Design review: a minibinder for a Nocardioides PaaI family thioesterase

The target is a PaaI family thioesterase from Nocardioides, and the sequence used may be one domain of the protein. Its binding site combines a strand, an adjacent helix and nearby loops. The binder is a 74-residue minibinder.

Target sequence: MNAAQIGEVISLATGRDEAPFVIDEIEPGRLVVRLPFQQRMLRPGGTLSGPALFTAADLAMWVAVMAHYGPVVAAVTANLSINFLSRGEPGDILAEVRLLKKGRRLAVMDIGLFSAADPKTRIAHVTGSYAIPPEAPSA

Starting binder: MTITITRDGKSATVVLTFDDDGRAISATATNNGLVANDDDARRAVDEVRRRRPDASPEVIELVRRTFLYAFGRR

Predicted structure:
Amino acid sequence: MNAAQIGEVISLATGRDEAPFVIDEIEPGRLVVRLPFQQRMLRPGGTLSGPALFTAADLAMWVAVMAHYGPVVAAVTANLSINFLSRGEPGDILAEVRLLKKGRRLAVMDIGLFSAADPKTRIAHVTGSYAIPPEAPSA
Amino acid sequence: MTITITRDGKSATVVLTFDDDGRAISATATNNGLVANDDDARRAVDEVRRRRPDASPEVIELVRRTFLYAFGRR
Repeated sequence: MNAAQIGEVISLATGRDEAPFVIDEIEPGRLVVRLPFQQRMLRPGGTLSGPALFTAADLAMWVAVMAHYGPVVAAVTANLSINFLSRGEPGDILAEVRLLKKGRRLAVMDIGLFSAADPKTRIAHVTGSYAIPPEAPSA
Repeated sequence: MTITITRDGKSATVVLTFDDDGRAISATATNNGLVANDDDARRAVDEVRRRRPDASPEVIELVRRTFLYAFGRR
């Protein structure tokens, strides 16, 4: 699926008026998802919040699954582990997803989280897996 | 801290670890078949508040988003 197709599917599945993200890069086994900065992403003290980073990682994994498996909106997070490594400067959140395993029933991914304001600093690290539902018959 | 919500024989778990200042340094979410709804997320948040009365709004929101977005229907 291309970026526009993925955005439409996710927007419909989440009930949002528009996709909450931009796909900056997409290539086999790797993509970069950007969450445009919003003030609500900041914690008291002015750095990117854990909940915002979690949301970016979770969304990026879903996007990566759609990009590599097609429109499998029923795919669900099986496991996600996030480690908060350093403070994030205010800015767009960048999630770099690498698909480590593309299995029939399980996708395993590695995610690096960055602020666009300081893209050399990994502010969180995520490992995660998505359970892929059995392929449904075509209608 | 381990938060598990079970409904209809299905469950989902979040394990949180904290630094000395009470900030979350890791969160691990594992889903065992639960498709979380708003009540599941509320129950999880209530358990965090019970177990950790001084939990920050950031910690509360992290747990809420885990149940709504990682374990819930998107």

The target strand runs from Thr77 to Phe84, and the helix presents Pro51, Phe54, Thr55, Asp58 and Trp62, with Arg43 in a neighboring loop. The starting binder pairs its third strand with the target strand and lays its second helix against the target helix. All structures and outcomes here are computed, with each effect inferred from a modelled interface and none measured. Each design is made from, and compared with, the best one so far, called the baseline. Replacements are always in the binder.

Design 1. Glu58 to Asp with Glu61 to Gln probably makes no difference to predicted binding. Both positions lie in the binder's second helix. Glu58 forms a salt bridge with target Arg43, hydrogen bonds to the backbone of target Gly50 and rests against target Arg43, Ser49 and Pro51. The shorter Asp keeps only the salt bridge and the Pro51 contact, while Gln61 meets Pro51 as Glu did. The reach of one side chain and the charge of the other appear dispensable, and the baseline stays.

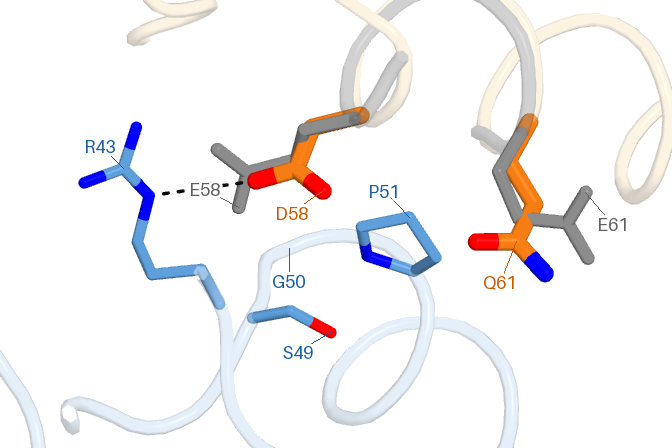
Glu58 to Asp and Glu61 to Gln near target Arg43, Ser49, Gly50 and Pro51, with old side chains in gray, new ones in orange and target residues in blue. Throughout, dashed lines are the polar contacts of just the one model drawn; the discussion ignores those that don't recur across predictions.

Design 2. For Ser26 to His, the prediction is no appreciable effect. This residue in the pairing strand lies against target Asn83. His keeps that contact and adds a hydrogen bond to target Ser81, but binder Thr28 loses its own bond to that serine. One polar partner seems simply to stand in for another, and the replacement is not kept.

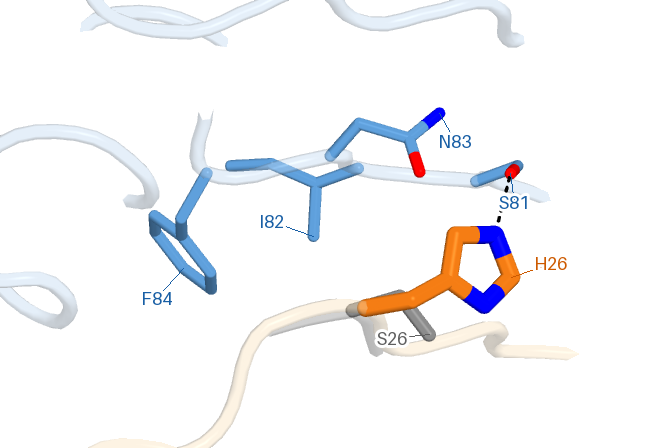
Ser26 to His beside target Ser81, Ile82, Asn83 and Phe84.

Design 3. If the binder is given Leu62 to Trp and Ala70 to Phe, it is expected to bind worse. Leu62, in the second helix, sits against target Pro51, Phe54 and Phe84, and Trp extends that set to Ile82. Further along, Ala70 contacts target Phe54 and Thr77 and makes a backbone hydrogen bond with the latter. Phe70 gives up Thr77 and spreads over target Phe54, Asp58, Met61 and Ala78 through Leu80. The extra bulk may keep the helix from seating closely, although neither replacement is isolated. Both are dropped.

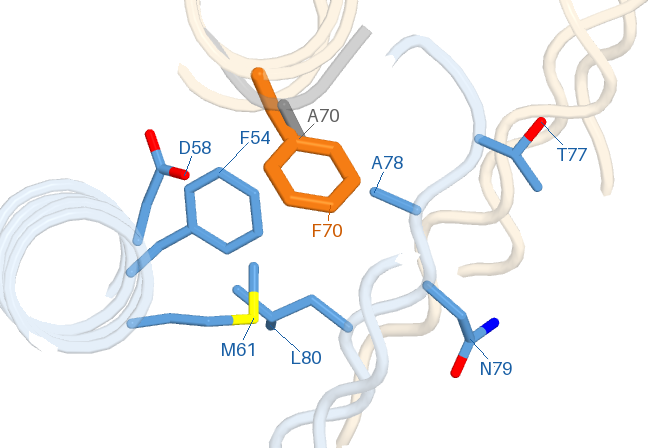
Ala70 to Phe among target Phe54, Asp58, Met61 and Thr77 through Leu80.

Design 4. Per the model, Leu62 to Ala greatly lowers affinity for the target. Where Leu reaches the nonpolar patch of target Pro51, Phe54 and Phe84, Ala only grazes Pro51. Binder Arg65 also stops packing against that proline. A methyl group is probably too small to fill the space, leaving the patch uncovered and the neighboring arginine less well supported. Leu62 stays.

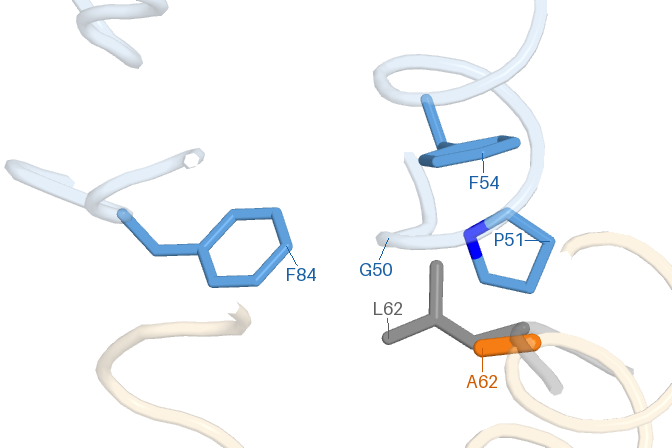
Leu62 to Ala near target Gly50, Pro51, Phe54 and Phe84.

Design 5. Ile25 to Val leaves predicted binding about the same. The residue belongs to the pairing strand and hydrogen bonds to target Phe84, backbone to backbone, both before and after. Val is also branched at its beta carbon and well suited to a strand, so the missing methyl group plausibly matters little to a main-chain contact. The baseline is unchanged.

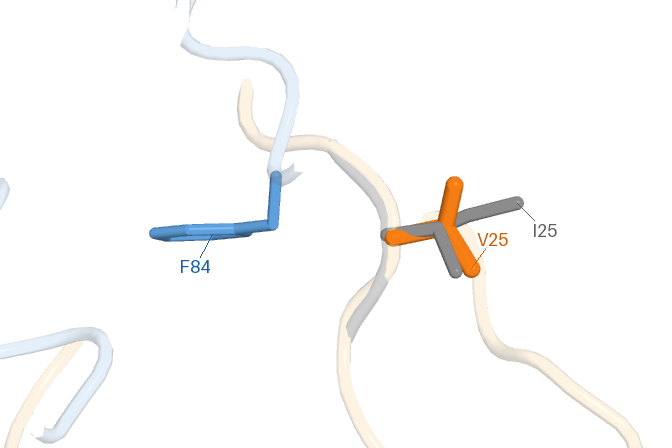
Ile25 to Val opposite target Phe84.

Design 6. Ala29 to Lys comes out neutral in the prediction. This strand position keeps its backbone hydrogen bonds with target Asn79 and Leu80, which may explain why a long, charged side chain is accepted. Elsewhere, binder Asn31 gains a bond to the backbone of target Thr77, while binder Arg74 loses its salt bridge with target Asp58 and its contact with target Trp62. These shifts may offset each other, or each may count for little. Lys29 is not adopted.

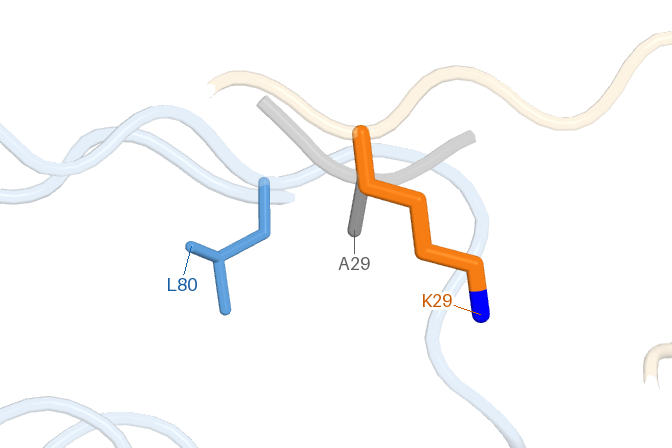
Ala29 to Lys beside target Leu80.

Design 7. Given Glu58 to His, the binder is expected to bind no differently. The salt bridge with target Arg43 and the hydrogen bond to target Gly50 both disappear, and the imidazole ring instead lies against target Arg43, Pro44 and Pro51. Together with design 1, this suggests that the position accepts varied polar side chains and does not depend on a negative charge. Glu58 remains in the baseline.

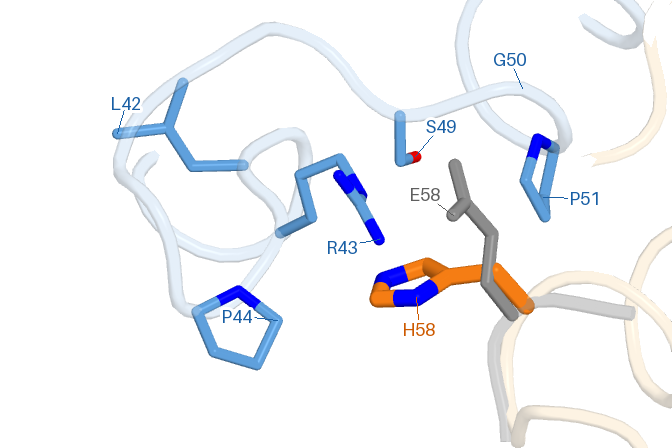
Glu58 to His near target Arg43, Pro44, Ser49, Gly50 and Pro51.

Design 8. In the model, Leu62 to Glu with Arg74 to Gln sharply lowers affinity. Glu62 only brushes the nonpolar patch that Leu occupies, and binder Arg65 again loses its packing on target Pro51. At the binder's C terminus, Arg74 pairs with target Asp58, lies against target Trp62 and hydrogen bonds to target Tyr130; Gln makes only faint contact with target Val73 and Ala74. A carboxylate is costly to bury among nonpolar groups, and a neutral amide cannot form a salt bridge, so both replacements could contribute. Neither is carried forward.

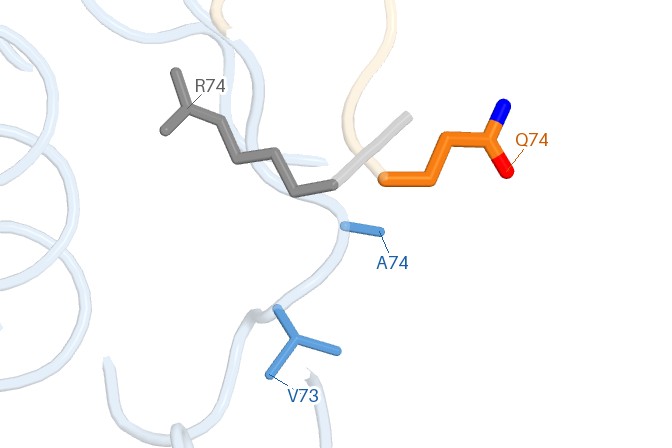
Arg74 to Gln near target Val73 and Ala74, with the old binder superimposed on the new pose.

Design 9. Glu61 to Arg with Arg74 to Ile is predicted to impair binding. Arg61 rests on target Pro51 just as Glu does, whereas Ile74 has no stable contact with the target, abandoning Asp58, Trp62 and Tyr130. The visible loss is at the terminus, where a short nonpolar side chain offers neither charge nor a hydrogen bond donor. The charge reversal at position 61 may also matter, and this pair cannot separate the two effects. The baseline stands.

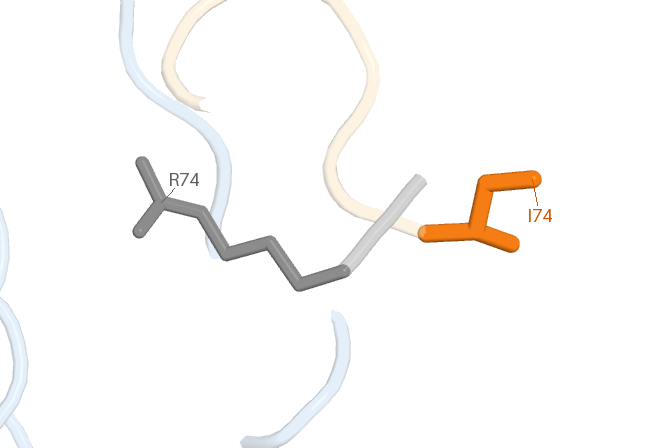
Arg74 to Ile, with the old binder superimposed on the new pose and no target residue near enough to draw.

Design 10. For Arg51 to Gln, the computed effect on binding is favorable. The position lies in the binder's first helix, and neither side chain makes lasting contact with the target. Binder Arg23 now leans on target Arg43, but it also does so in several designs that bring no gain, so the contacts do not explain the result. Removing a positive charge might act indirectly, through the binder's fold or overall electrostatics. This design becomes the baseline, and Gln51 is carried forward.

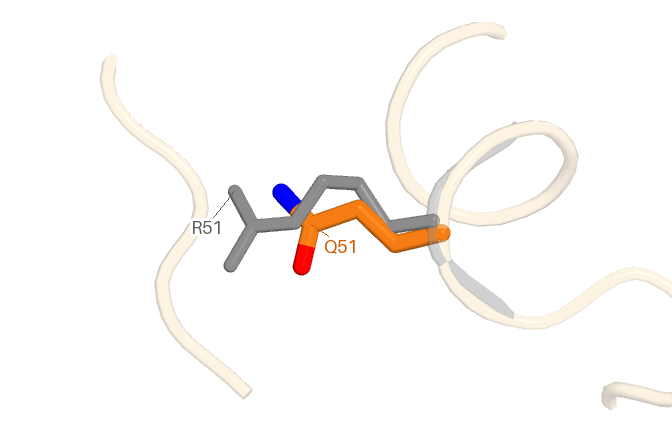
Arg51 to Gln, with no target residue near enough to draw.

Design 11. With Ile25 to Thr and Arg65 to Asn, the binder is expected to bind less well. Thr25 preserves the backbone pairing with target Phe84. Arg65, in the second helix, stretches across target Pro51 and Phe54 and hydrogen bonds to target Thr55 and the Pro51 backbone. Asn retains only the Phe54 contact, and binder Glu58 no longer packs on target Arg43. Lost reach at position 65 is a plausible cause, though a cost from the more polar Thr25 cannot be excluded. Both are discarded.

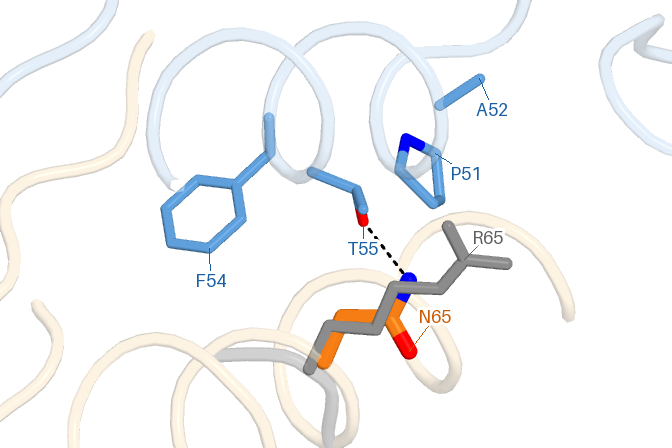
Arg65 to Asn beside target Pro51, Ala52, Phe54 and Thr55.

Design 12. According to the model, Val14 to Ala with Arg65 to Tyr lowers affinity. Position 14, in the binder's second strand, has no steady target contact in either form, though a smaller residue could loosen the fold. Tyr65 touches target Pro51 but loses Phe54 and the arginine's hydrogen bonds. A rigid ring seems a poor substitute for a flexible chain with a hydrogen-bonding tip, but its share of the decline is unknown. The baseline is retained.

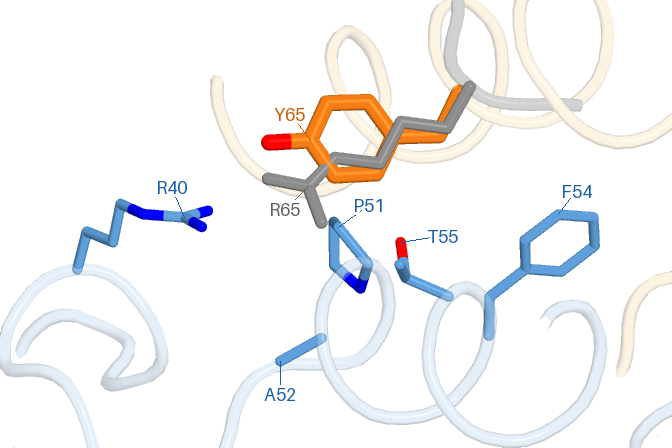
Arg65 to Tyr near target Arg40, Pro51, Ala52, Phe54 and Thr55.

Design 13. Thr66 to Ile with Arg74 to Lys is predicted to improve binding. Both Thr and Ile at this second-helix position lie against target Phe54, but Ile exchanges a hydroxyl for hydrocarbon, a natural match for an aromatic ring. Lys74 preserves the arginine's salt bridge with target Asp58, its packing on target Trp62 and Tyr130, and its hydrogen bond to Tyr130. Binder Thr28 loses its packing on target Ser81. Better nonpolar fit is a reasonable inference, but the replacements keep the same partners and neither can take the credit alone. Both enter the new baseline.

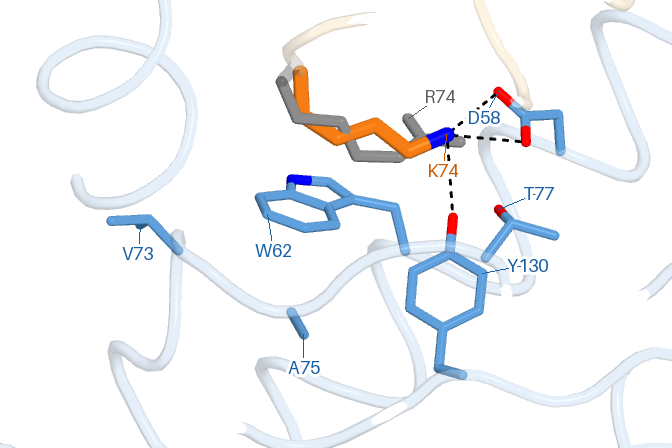
Arg74 to Lys among target Asp58, Trp62, Val73, Ala75, Thr77 and Tyr130.

Design 14. Ala24 to Ser with Arg65 to Asn is strongly unfavorable in the prediction. Position 24, in the loop leading into the pairing strand, skims target Phe84 with either side chain. Asn65 keeps the Phe54 contact and this time hydrogen bonds to target Thr55, yet it still loses both the packing and the backbone bond at target Pro51. As in design 11, Asn appears too short to span the site, although Ser24 may add to the damage. Neither is kept.

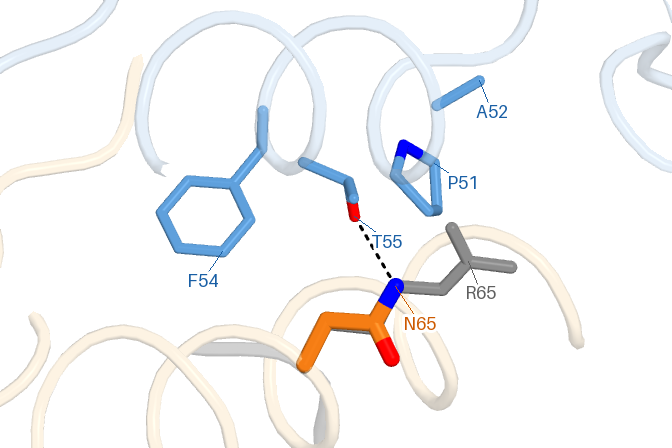
Arg65 to Asn against target Pro51, Ala52, Phe54 and Thr55.

Design 15. If the binder receives Ala24 to Ser and Tyr69 to Asp, it is expected to bind far worse. Ser24 again skims target Phe84. Tyr69, in the second helix, lightly touches target Phe54 and Asp58, and Asp69 lightly touches these and Thr55. The larger change is at binder Arg65, which loses its hold on target Pro51 and Thr55. The new carboxylate may draw that arginine away or repel target Asp58, but it is not tested alone. The baseline holds.

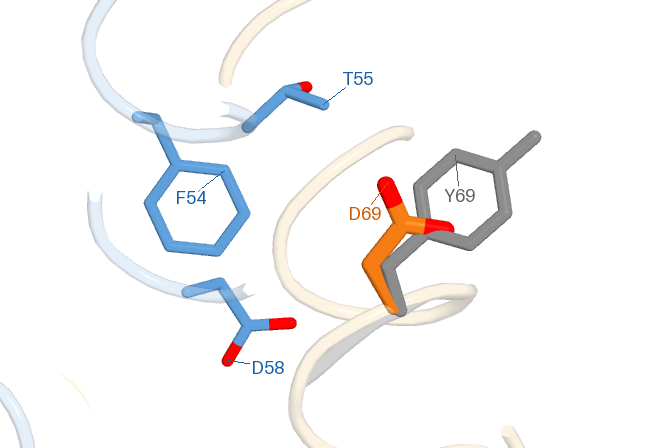
Tyr69 to Asp near target Phe54, Thr55 and Asp58.

Design 16. On its own, Ala24 to Ser lowers modelled affinity. The marginal contact with target Phe84 is unchanged, so the contacts offer no explanation; the hydroxyl might disturb the binder's loop. The decline is plain but smaller than in designs 14 and 15, which suggests that Asn65 and Asp69 each add a penalty of their own. Ala24 stays.

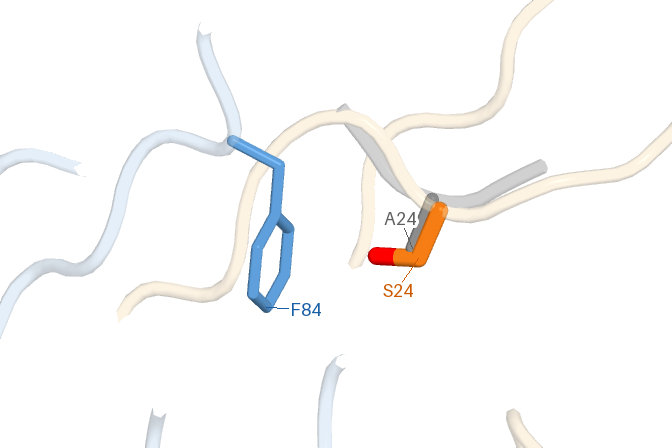
Ala24 to Ser beside target Phe84.

Design 17. Ile66 to Tyr is predicted to impair binding severely. Tyr keeps the contact with target Phe54, reaches target Leu80 and hydrogen bonds to its backbone, while binder Thr28 regains its packing on target Ser81. These additions do not account for the decline. Since the smaller Thr and Ile both fit here, the ring may crowd the junction of helix and strand, where Leu80 already pairs with the binder. Ile66 is retained.

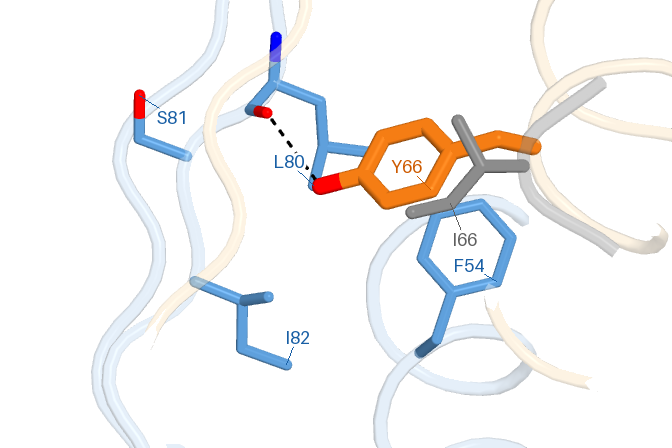
Ile66 to Tyr among target Phe54, Leu80, Ser81 and Ile82.

Design 18. The computed effect of Arg23 to Pro is unfavorable. This loop arginine lies against target Arg43, despite being close to the like charges of that residue and target Arg87. Pro removes the repulsion but scarcely reaches Arg43. The lost packing, or proline's constraint on the backbone just before the pairing strand, may outweigh any electrostatic relief. The replacement is dropped.

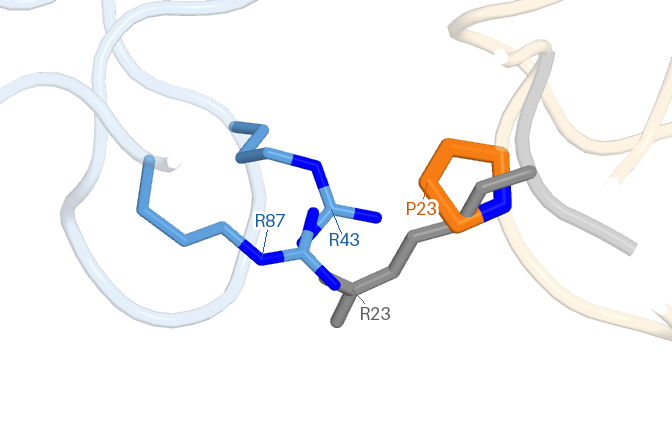
Arg23 to Pro near target Arg43 and Arg87.

The best design overall is design 13, which carries Arg51 to Gln, Thr66 to Ile and Arg74 to Lys. It is predicted to bind far better than the starting binder, and its interface is modelled with confidence.

Final binder: MTITITRDGKSATVVLTFDDDGRAISATATNNGLVANDDDARRAVDEVRRQRPDASPEVIELVRRIFLYAFGRK

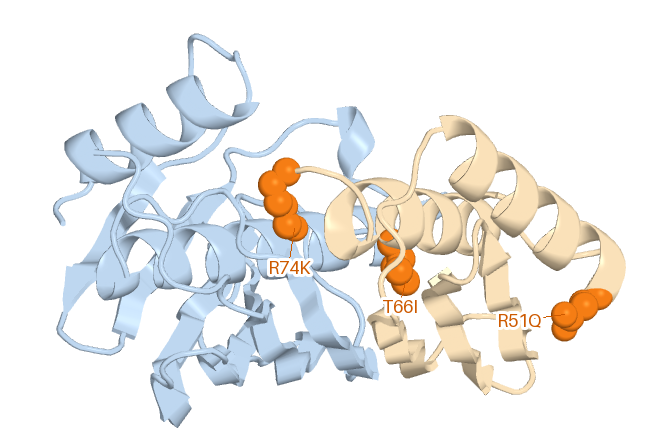
The final complex, with the target in pale blue, the binder in pale orange and side chains that differ from the start as orange spheres.

The predictions favor a binder that pairs a strand with the target and covers the adjacent nonpolar patch with a helix. Binder Ile25, Ala27, Ala29 and Asn31 bond through their backbones to target Phe84, Ile82, Leu80 and Ala78, and the single replacements tried at positions 25, 26 and 29 are tolerated. The helix is more selective. Favored are Leu62 against target Pro51, Phe54 and Phe84, a compact branched residue such as Ile66 on Phe54, and the long Arg65 reaching Pro51 and Thr55. The best design also keeps a small Ala70 beside target Thr77 and a long, positive side chain at position 74 for target Asp58, Trp62 and Tyr130. Binder position 58 accepts several polar residues, and away from the interface Gln is preferred to Arg at position 51.

The predictions argue against Ala62, Tyr66, Ser24 and Pro23 in the binder, each tested alone. On the weaker evidence of paired replacements, they also disfavor Glu62, Trp62 with Phe70, Asn or Tyr at 65, Asp69 and an uncharged residue at 74. Across the modelled designs, side chains that fit the space around target Phe54 fare better than bulkier ones that touch more of the target.